# Designing a minibinder for a family 43 glycosylhydrolase

The target is a family 43 glycosylhydrolase from Bacteroidota.

Target sequence: MAQQNGTYFMFCTGPGIAVWSSKDRKNWRPEKPIFAAAPQWATKAVPGFTRNHIWAPDISFHNGVYYLFYSISAFGKNTSCIGLATNKTLDPRAKDFKWVDQGMVVQSVPGRDMWNAIDPNLIRDEAGTPWLSFGSFWDGIKLVQLRPDLQAPAQPEQWRTLARRPRNPS

Starting binder sequence: SSRDILRELLDELEKYKEELVRSGDDGYIDLSDIIEMVRRINNKNIDEETLLRLIKFVQKILNYFAGGDF

All structures and outcomes here are computed, and none has been tested by experiment.

## Round 1

The binder's R40, in helix 2, forms a salt bridge with the target's E126. What follows from changing R to Y at position 40?

Prediction: The variant underperforms the starting design in silico by a wide margin. Tyrosine still lies against E126 but cannot pair with its charge, which probably explains the loss. The starting design remains the running best.

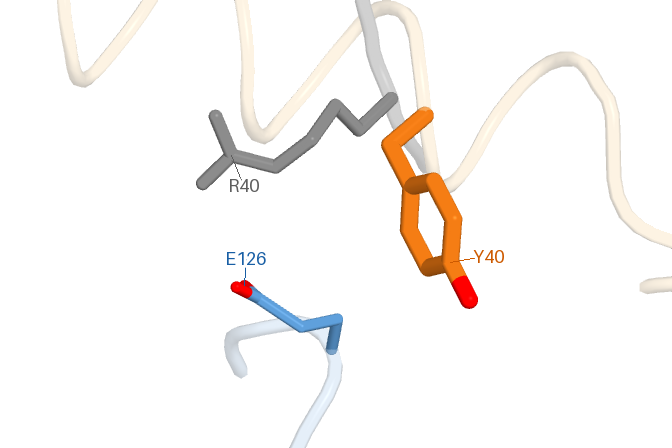
R to Y at position 40 beside the target's E126, with the old side chain gray, the new one orange and target residues blue. In every panel, a dashed line is a polar contact in that particular model; the text follows the consensus of the predictions, so the two can differ.

## Round 2

Four replacements come together: D to G at position 26, L to F at 31, F to P at 57 and D to N at 69. D26 pairs with the target's R164, while L31 and D69 graze L162 and F137, respectively. F57, in helix 3, rests against the target's I123, S133, L143 and L162. How does the set fare?

Prediction: It underperforms in silico and is dropped. G26 loses the salt bridge, and P57 keeps only I123. Proline may also distort the helix, though no replacement is isolated.

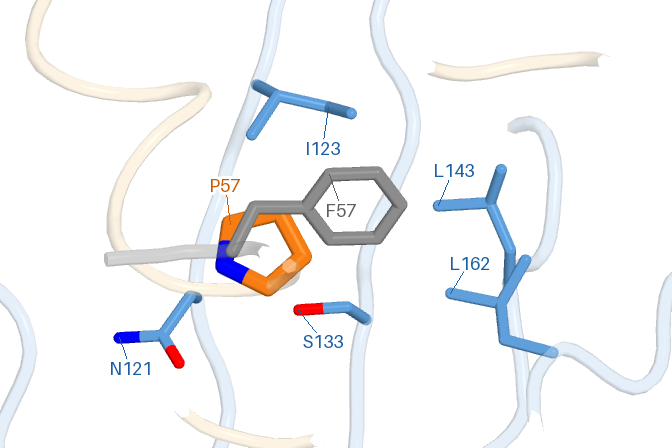
F to P at position 57, with the target's N121, I123, S133, L143 and L162.

## Round 3

Besides those contacts, the binder's F57 makes a backbone hydrogen bond with the target's N121. What about F to L at position 57 alone?

Prediction: Leucine outperforms phenylalanine in silico, giving a new running best. It keeps the target's I123, S133 and L162 but gives up N121 and L143, while binder residues 28 and 30 gain backbone hydrogen bonds. A smaller, helix-friendly hydrophobe may let the binder settle more comfortably.

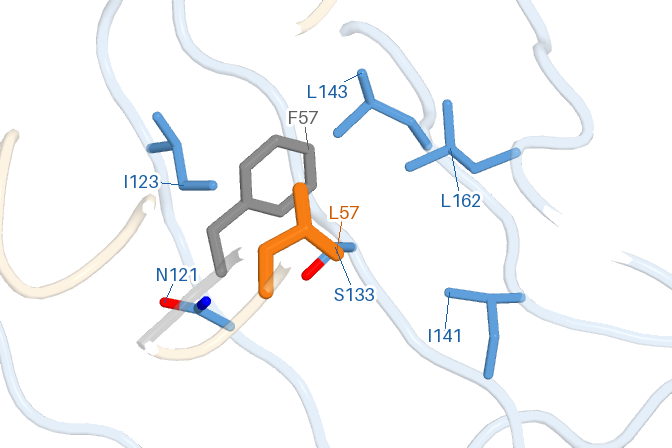
F to L at position 57, with the target's N121, I123, S133, I141, L143 and L162.

## Round 4

Further along helix 3, F65 covers the target's A163, R164 and R165. Does F to L at position 65 make a difference?

Prediction: The two designs are about level in silico, so F65 stays. Leucine only brushes R165, but the binder's G68 gains a backbone hydrogen bond to that residue, perhaps compensating.

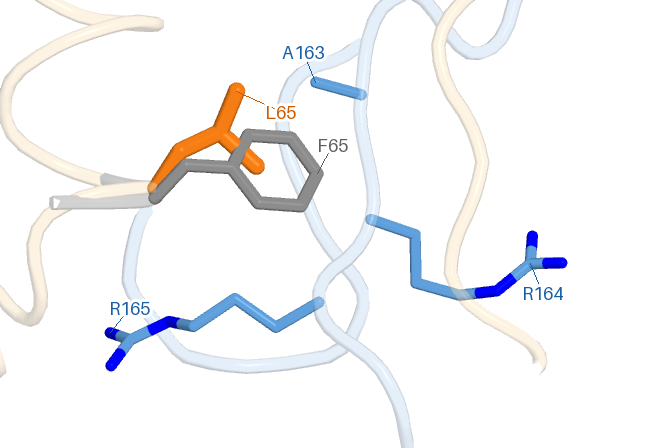
F to L at position 65, with the target's A163, R164 and R165.

## Round 5

This round combines D to S at position 30, I to A at 34 and K to T at 60. D30 shares a backbone hydrogen bond with the target's L162, which I34 skims. K60 pairs with the target's D119, bonds to the G135 backbone and leans on I141. What is the net effect?

Prediction: Little changes in silico, and the running best stands. T60 retains only I141, and S30 loses the backbone bond. However, A34 nestles against L162 and the binder's M37 reaches L143, so gains may offset losses.

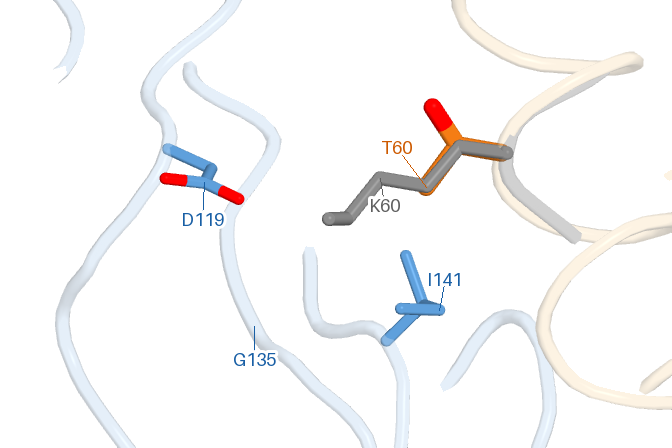
K to T at position 60, with the target's D119, G135 and I141.

## Round 6

The binder's R53, in helix 3, pairs with the target's D58 and hydrogen-bonds to I59, N121 and L122. R40 and K60 pair with the target's E126 and D119, respectively. What happens with R to Q at position 40, R to L at 53 and K to T at 60?

Prediction: This design underperforms severely in silico and is discarded. It cannot be placed reliably on the target, so its contacts are unknown. Since T60 was tolerated in round 5, the lost arginines are the likelier cause.

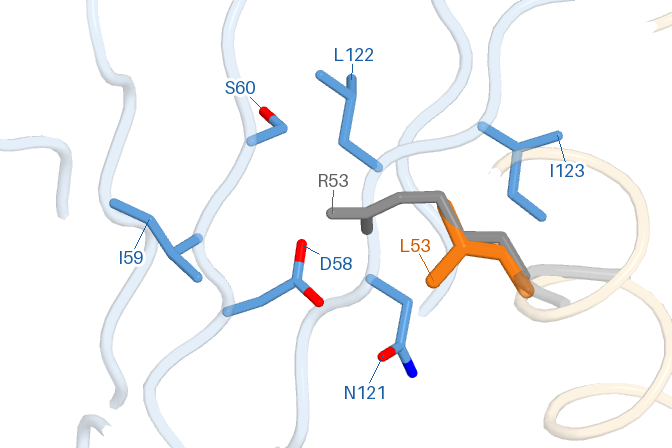
R to L at position 53, with the target's D58, I59, S60, N121, L122 and I123.

## Round 7

I61, in helix 3, sits against the target's I141, L162 and A163. How does I to T at position 61 compare?

Prediction: Threonine underperforms in silico, so isoleucine stays. T61 makes only faint contact with I141 and A163, and the binder's Y64 loses a hydrogen bond to the target's R165. A smaller, polar side chain probably suits this greasy patch poorly.

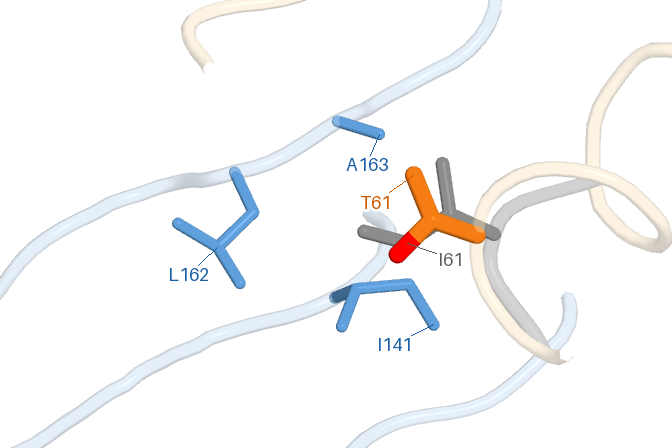
I to T at position 61, with the target's I141, L162 and A163.

## Round 8

M37, in helix 2, touches the target's W131. What comes of M to F at position 37?

Prediction: It is roughly a tie in silico, and M37 remains. The ring reaches both W131 and L143, but binder residues 28 and 30 lose their backbone bonds to the target, possibly cancelling the gain.

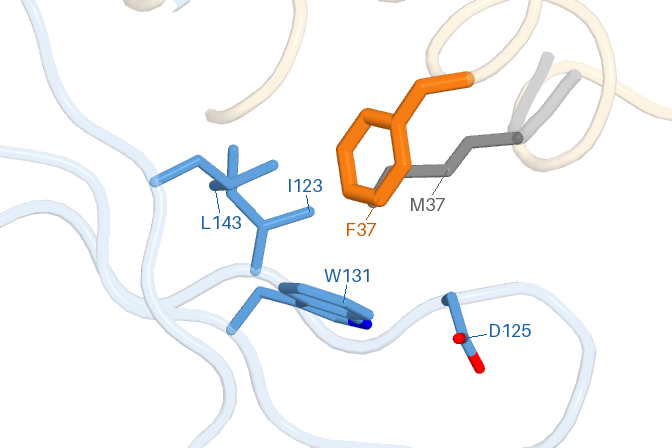
M to F at position 37, with the target's I123, D125, W131 and L143.

## Round 9

Next come M to Q at position 37, E to L at 49 and L to K at 54. M37 meets the target's W131, E49 grazes S60, and L54 rests on I123. Where does this combination land?

Prediction: It underperforms heavily in silico and is set aside. Q37 leaves W131 and K54 scarcely reaches I123, while L49 meets the start of the target chain. Putting polar groups on a hydrophobic surface is the likely cost, though the blame cannot be divided.

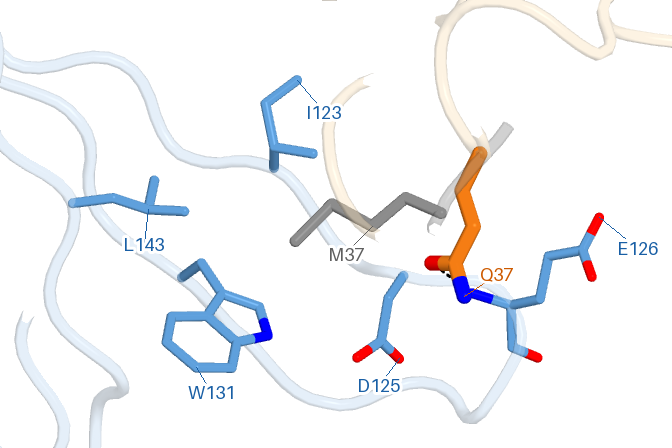
M to Q at position 37, with the target's I123, D125, E126, W131 and L143.

## Round 10

Consider V to A at position 21, I to A at 34 and L to M at 52. V21 and L52 have no lasting contact with the target, and I34 only skims its L162. Do these replacements matter?

Prediction: Together they outperform the running best in silico, and all are carried forward. A34 fits against L162, the binder's M37 reaches L143, and its D25 and D26 regain salt bridges with R164. Alanine may allow a closer approach, but A21 and M52, still off the interface, could contribute indirectly.

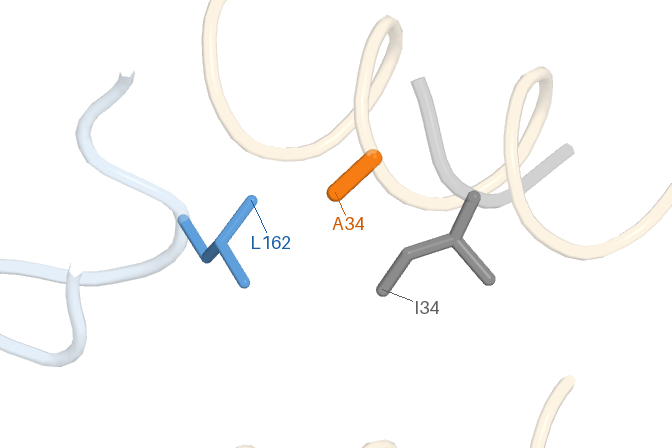
I to A at position 34, with the target's L162.

## Round 11

The replacements are S to D at position 23, G to M at 27 and R to E at 40. S23 and G27 lightly touch the target's N168 and R164, respectively, and R40 pairs with E126. How does the binder respond?

Prediction: It underperforms sharply in silico, leaving the running best in place. M27 spreads across the target's T161 through R164, but E40 loses the salt bridge and brings a like charge toward E126. Given round 1, position 40 is the leading suspect.

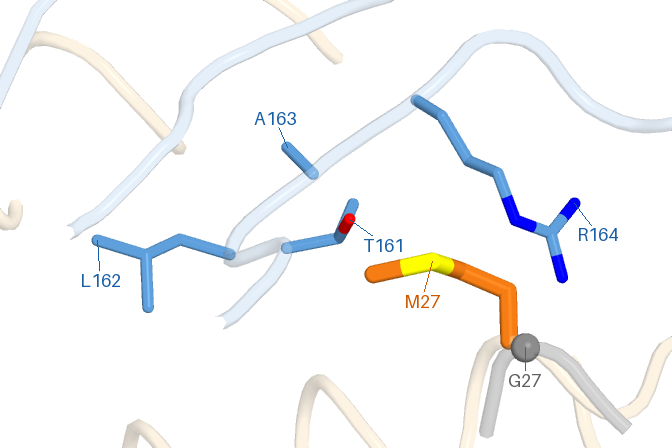
G to M at position 27, with the target's T161, L162, A163 and R164.

## Round 12

D26 pairs with the target's R164, L54 rests on I123, and K56 brushes D58, P120 and N121. What results from D to Y at position 26, L to A at 54 and K to Y at 56?

Prediction: The trio underperforms in silico and is not kept. Y56 settles against N121, but A54 hardly reaches I123, and neither binder residue 25 nor 26 now pairs with R164. Thinner packing and lost charge pairs may both contribute.

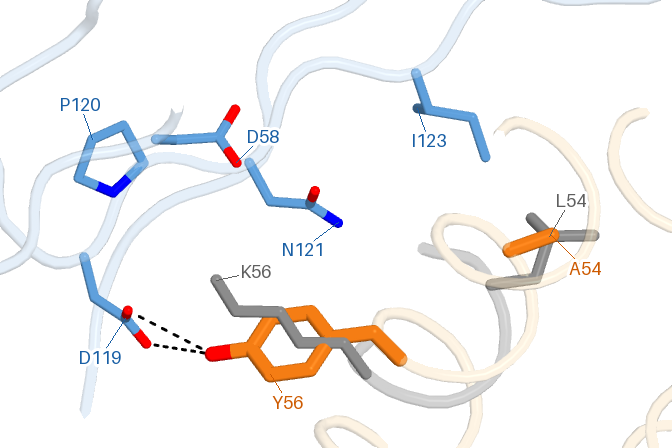
K to Y at position 56 and L to A at 54, with the target's D58, D119, P120, N121 and I123.

## Round 13

Here the replacements are D to S at position 30, D to I at 33, M to F at 37 and D to G at 69. D30 touches the target's T161, D33 has no stable partner, M37 meets L143, and D69 grazes F137. What do they do together?

Prediction: The set outperforms in silico and becomes the running best. S30 hydrogen-bonds to the T161 backbone, I33 lies along R160, and F37 spans I123, W131 and L143, while G69 makes no lasting contact. Broader packing by helix 2 probably helps. S30 and F37 appeared in earlier ties, so the gain may depend on context or on the other replacements.

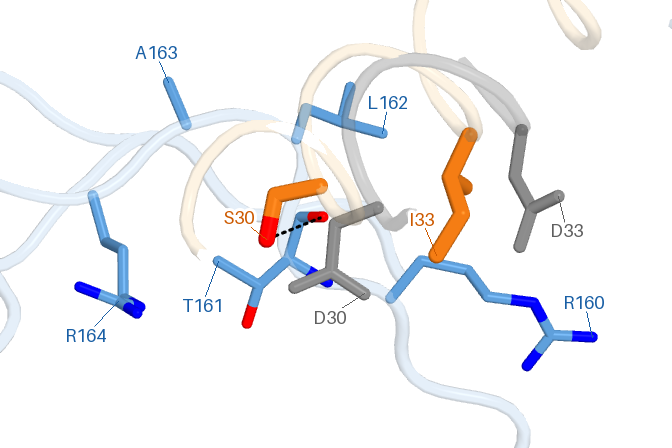
D to S at position 30 and D to I at 33, with the target's R160 through R164.

## Round 14

The binder's D26, early in helix 2, pairs with the target's R164. D to E at position 26 lengthens the side chain while preserving its charge. Is there any effect?

Prediction: The result is essentially unchanged in silico, and D26 stays. E26 finds no regular partner, and the binder's D25 also lets go of R164, suggesting that these salt bridges are dispensable.

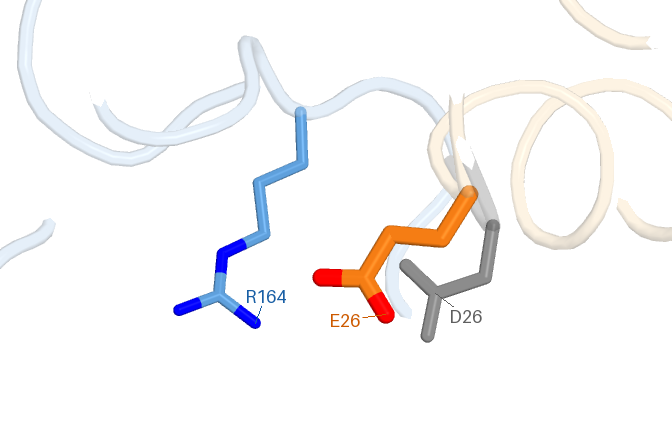
D to E at position 26, with the target's R164.

## Round 15

L20 lies against the target's P166, D26 pairs with R164, G27 grazes R164, and I29 has no consistent contact. What about L to Y at position 20, D to E at 26, G to A at 27 and I to K at 29?

Prediction: The variant runs about even in silico and is not adopted. Y20 loses P166, but E26 now pairs with R164, and the binder's S30 bonds to that residue's backbone. This edge of the interface seems to accept several arrangements.

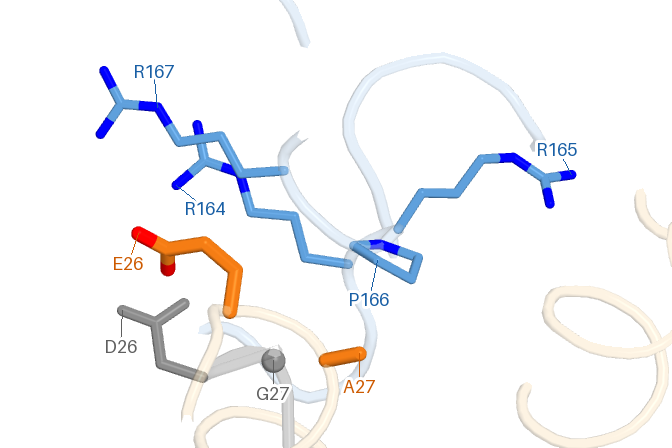
D to E at position 26 and G to A at 27, with the target's R164, R165, P166 and R167.

## Round 16

The binder's L31 touches the target's A163, I33 lies along R160, and F70 meets F137. How do L to F at position 31, I to L at 33 and F to Y at 70 fare?

Prediction: No clear difference emerges in silico, so the running best holds. F31 keeps A163, L33 loosens from R160, and Y70 leaves F137, suggesting that those last contacts contribute little.

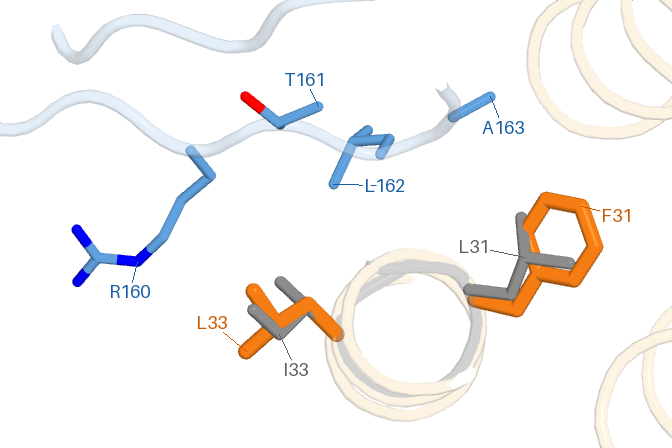
I to L at position 33 and L to F at 31, with the target's R160, T161, L162 and A163.

## What the predictions favor

The best design overall comes from round 13 and far outperforms the start in silico, with a confidently modelled interface. It carries A21, S30, I33, A34, F37, M52, L57 and G69.

Final binder sequence: SSRDILRELLDELEKYKEELARSGDDGYISLSIAIEFVRRINNKNIDEETLMRLIKLVQKILNYFAGGGF

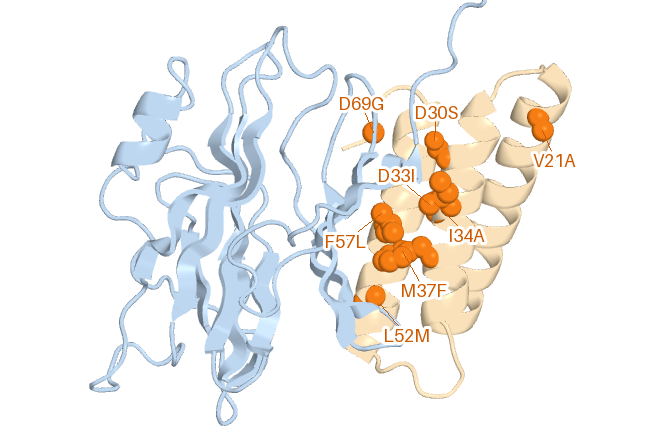
The final complex, with the target pale blue, the binder pale orange and side chains that differ from the start as orange spheres.

The predictions favor a hydrophobic face on helices 2 and 3, covering the target's I123, W131, I141, L143 and L162. Size matters: leucine is preferred to phenylalanine at binder position 57, and isoleucine to threonine at 61. Combined replacements also support leucine at 54, methionine or phenylalanine at 37, and perhaps alanine at 34. The binder's Y64 makes extensive contacts around the target's F137 and R165, but is never varied.

Around this face, positive side chains meet the target's acids. Arginine at binder position 40, opposite E126, has the clearest support. R53, opposite D58, also looks important, though it is never replaced alone. K60's pairing with D119 appears more negotiable, as do binder positions 26, 65 and 70.

The predictions argue against giving up either arginine, putting proline in helix 3, shrinking L54, or placing polar side chains at binder positions 37, 54 and 61.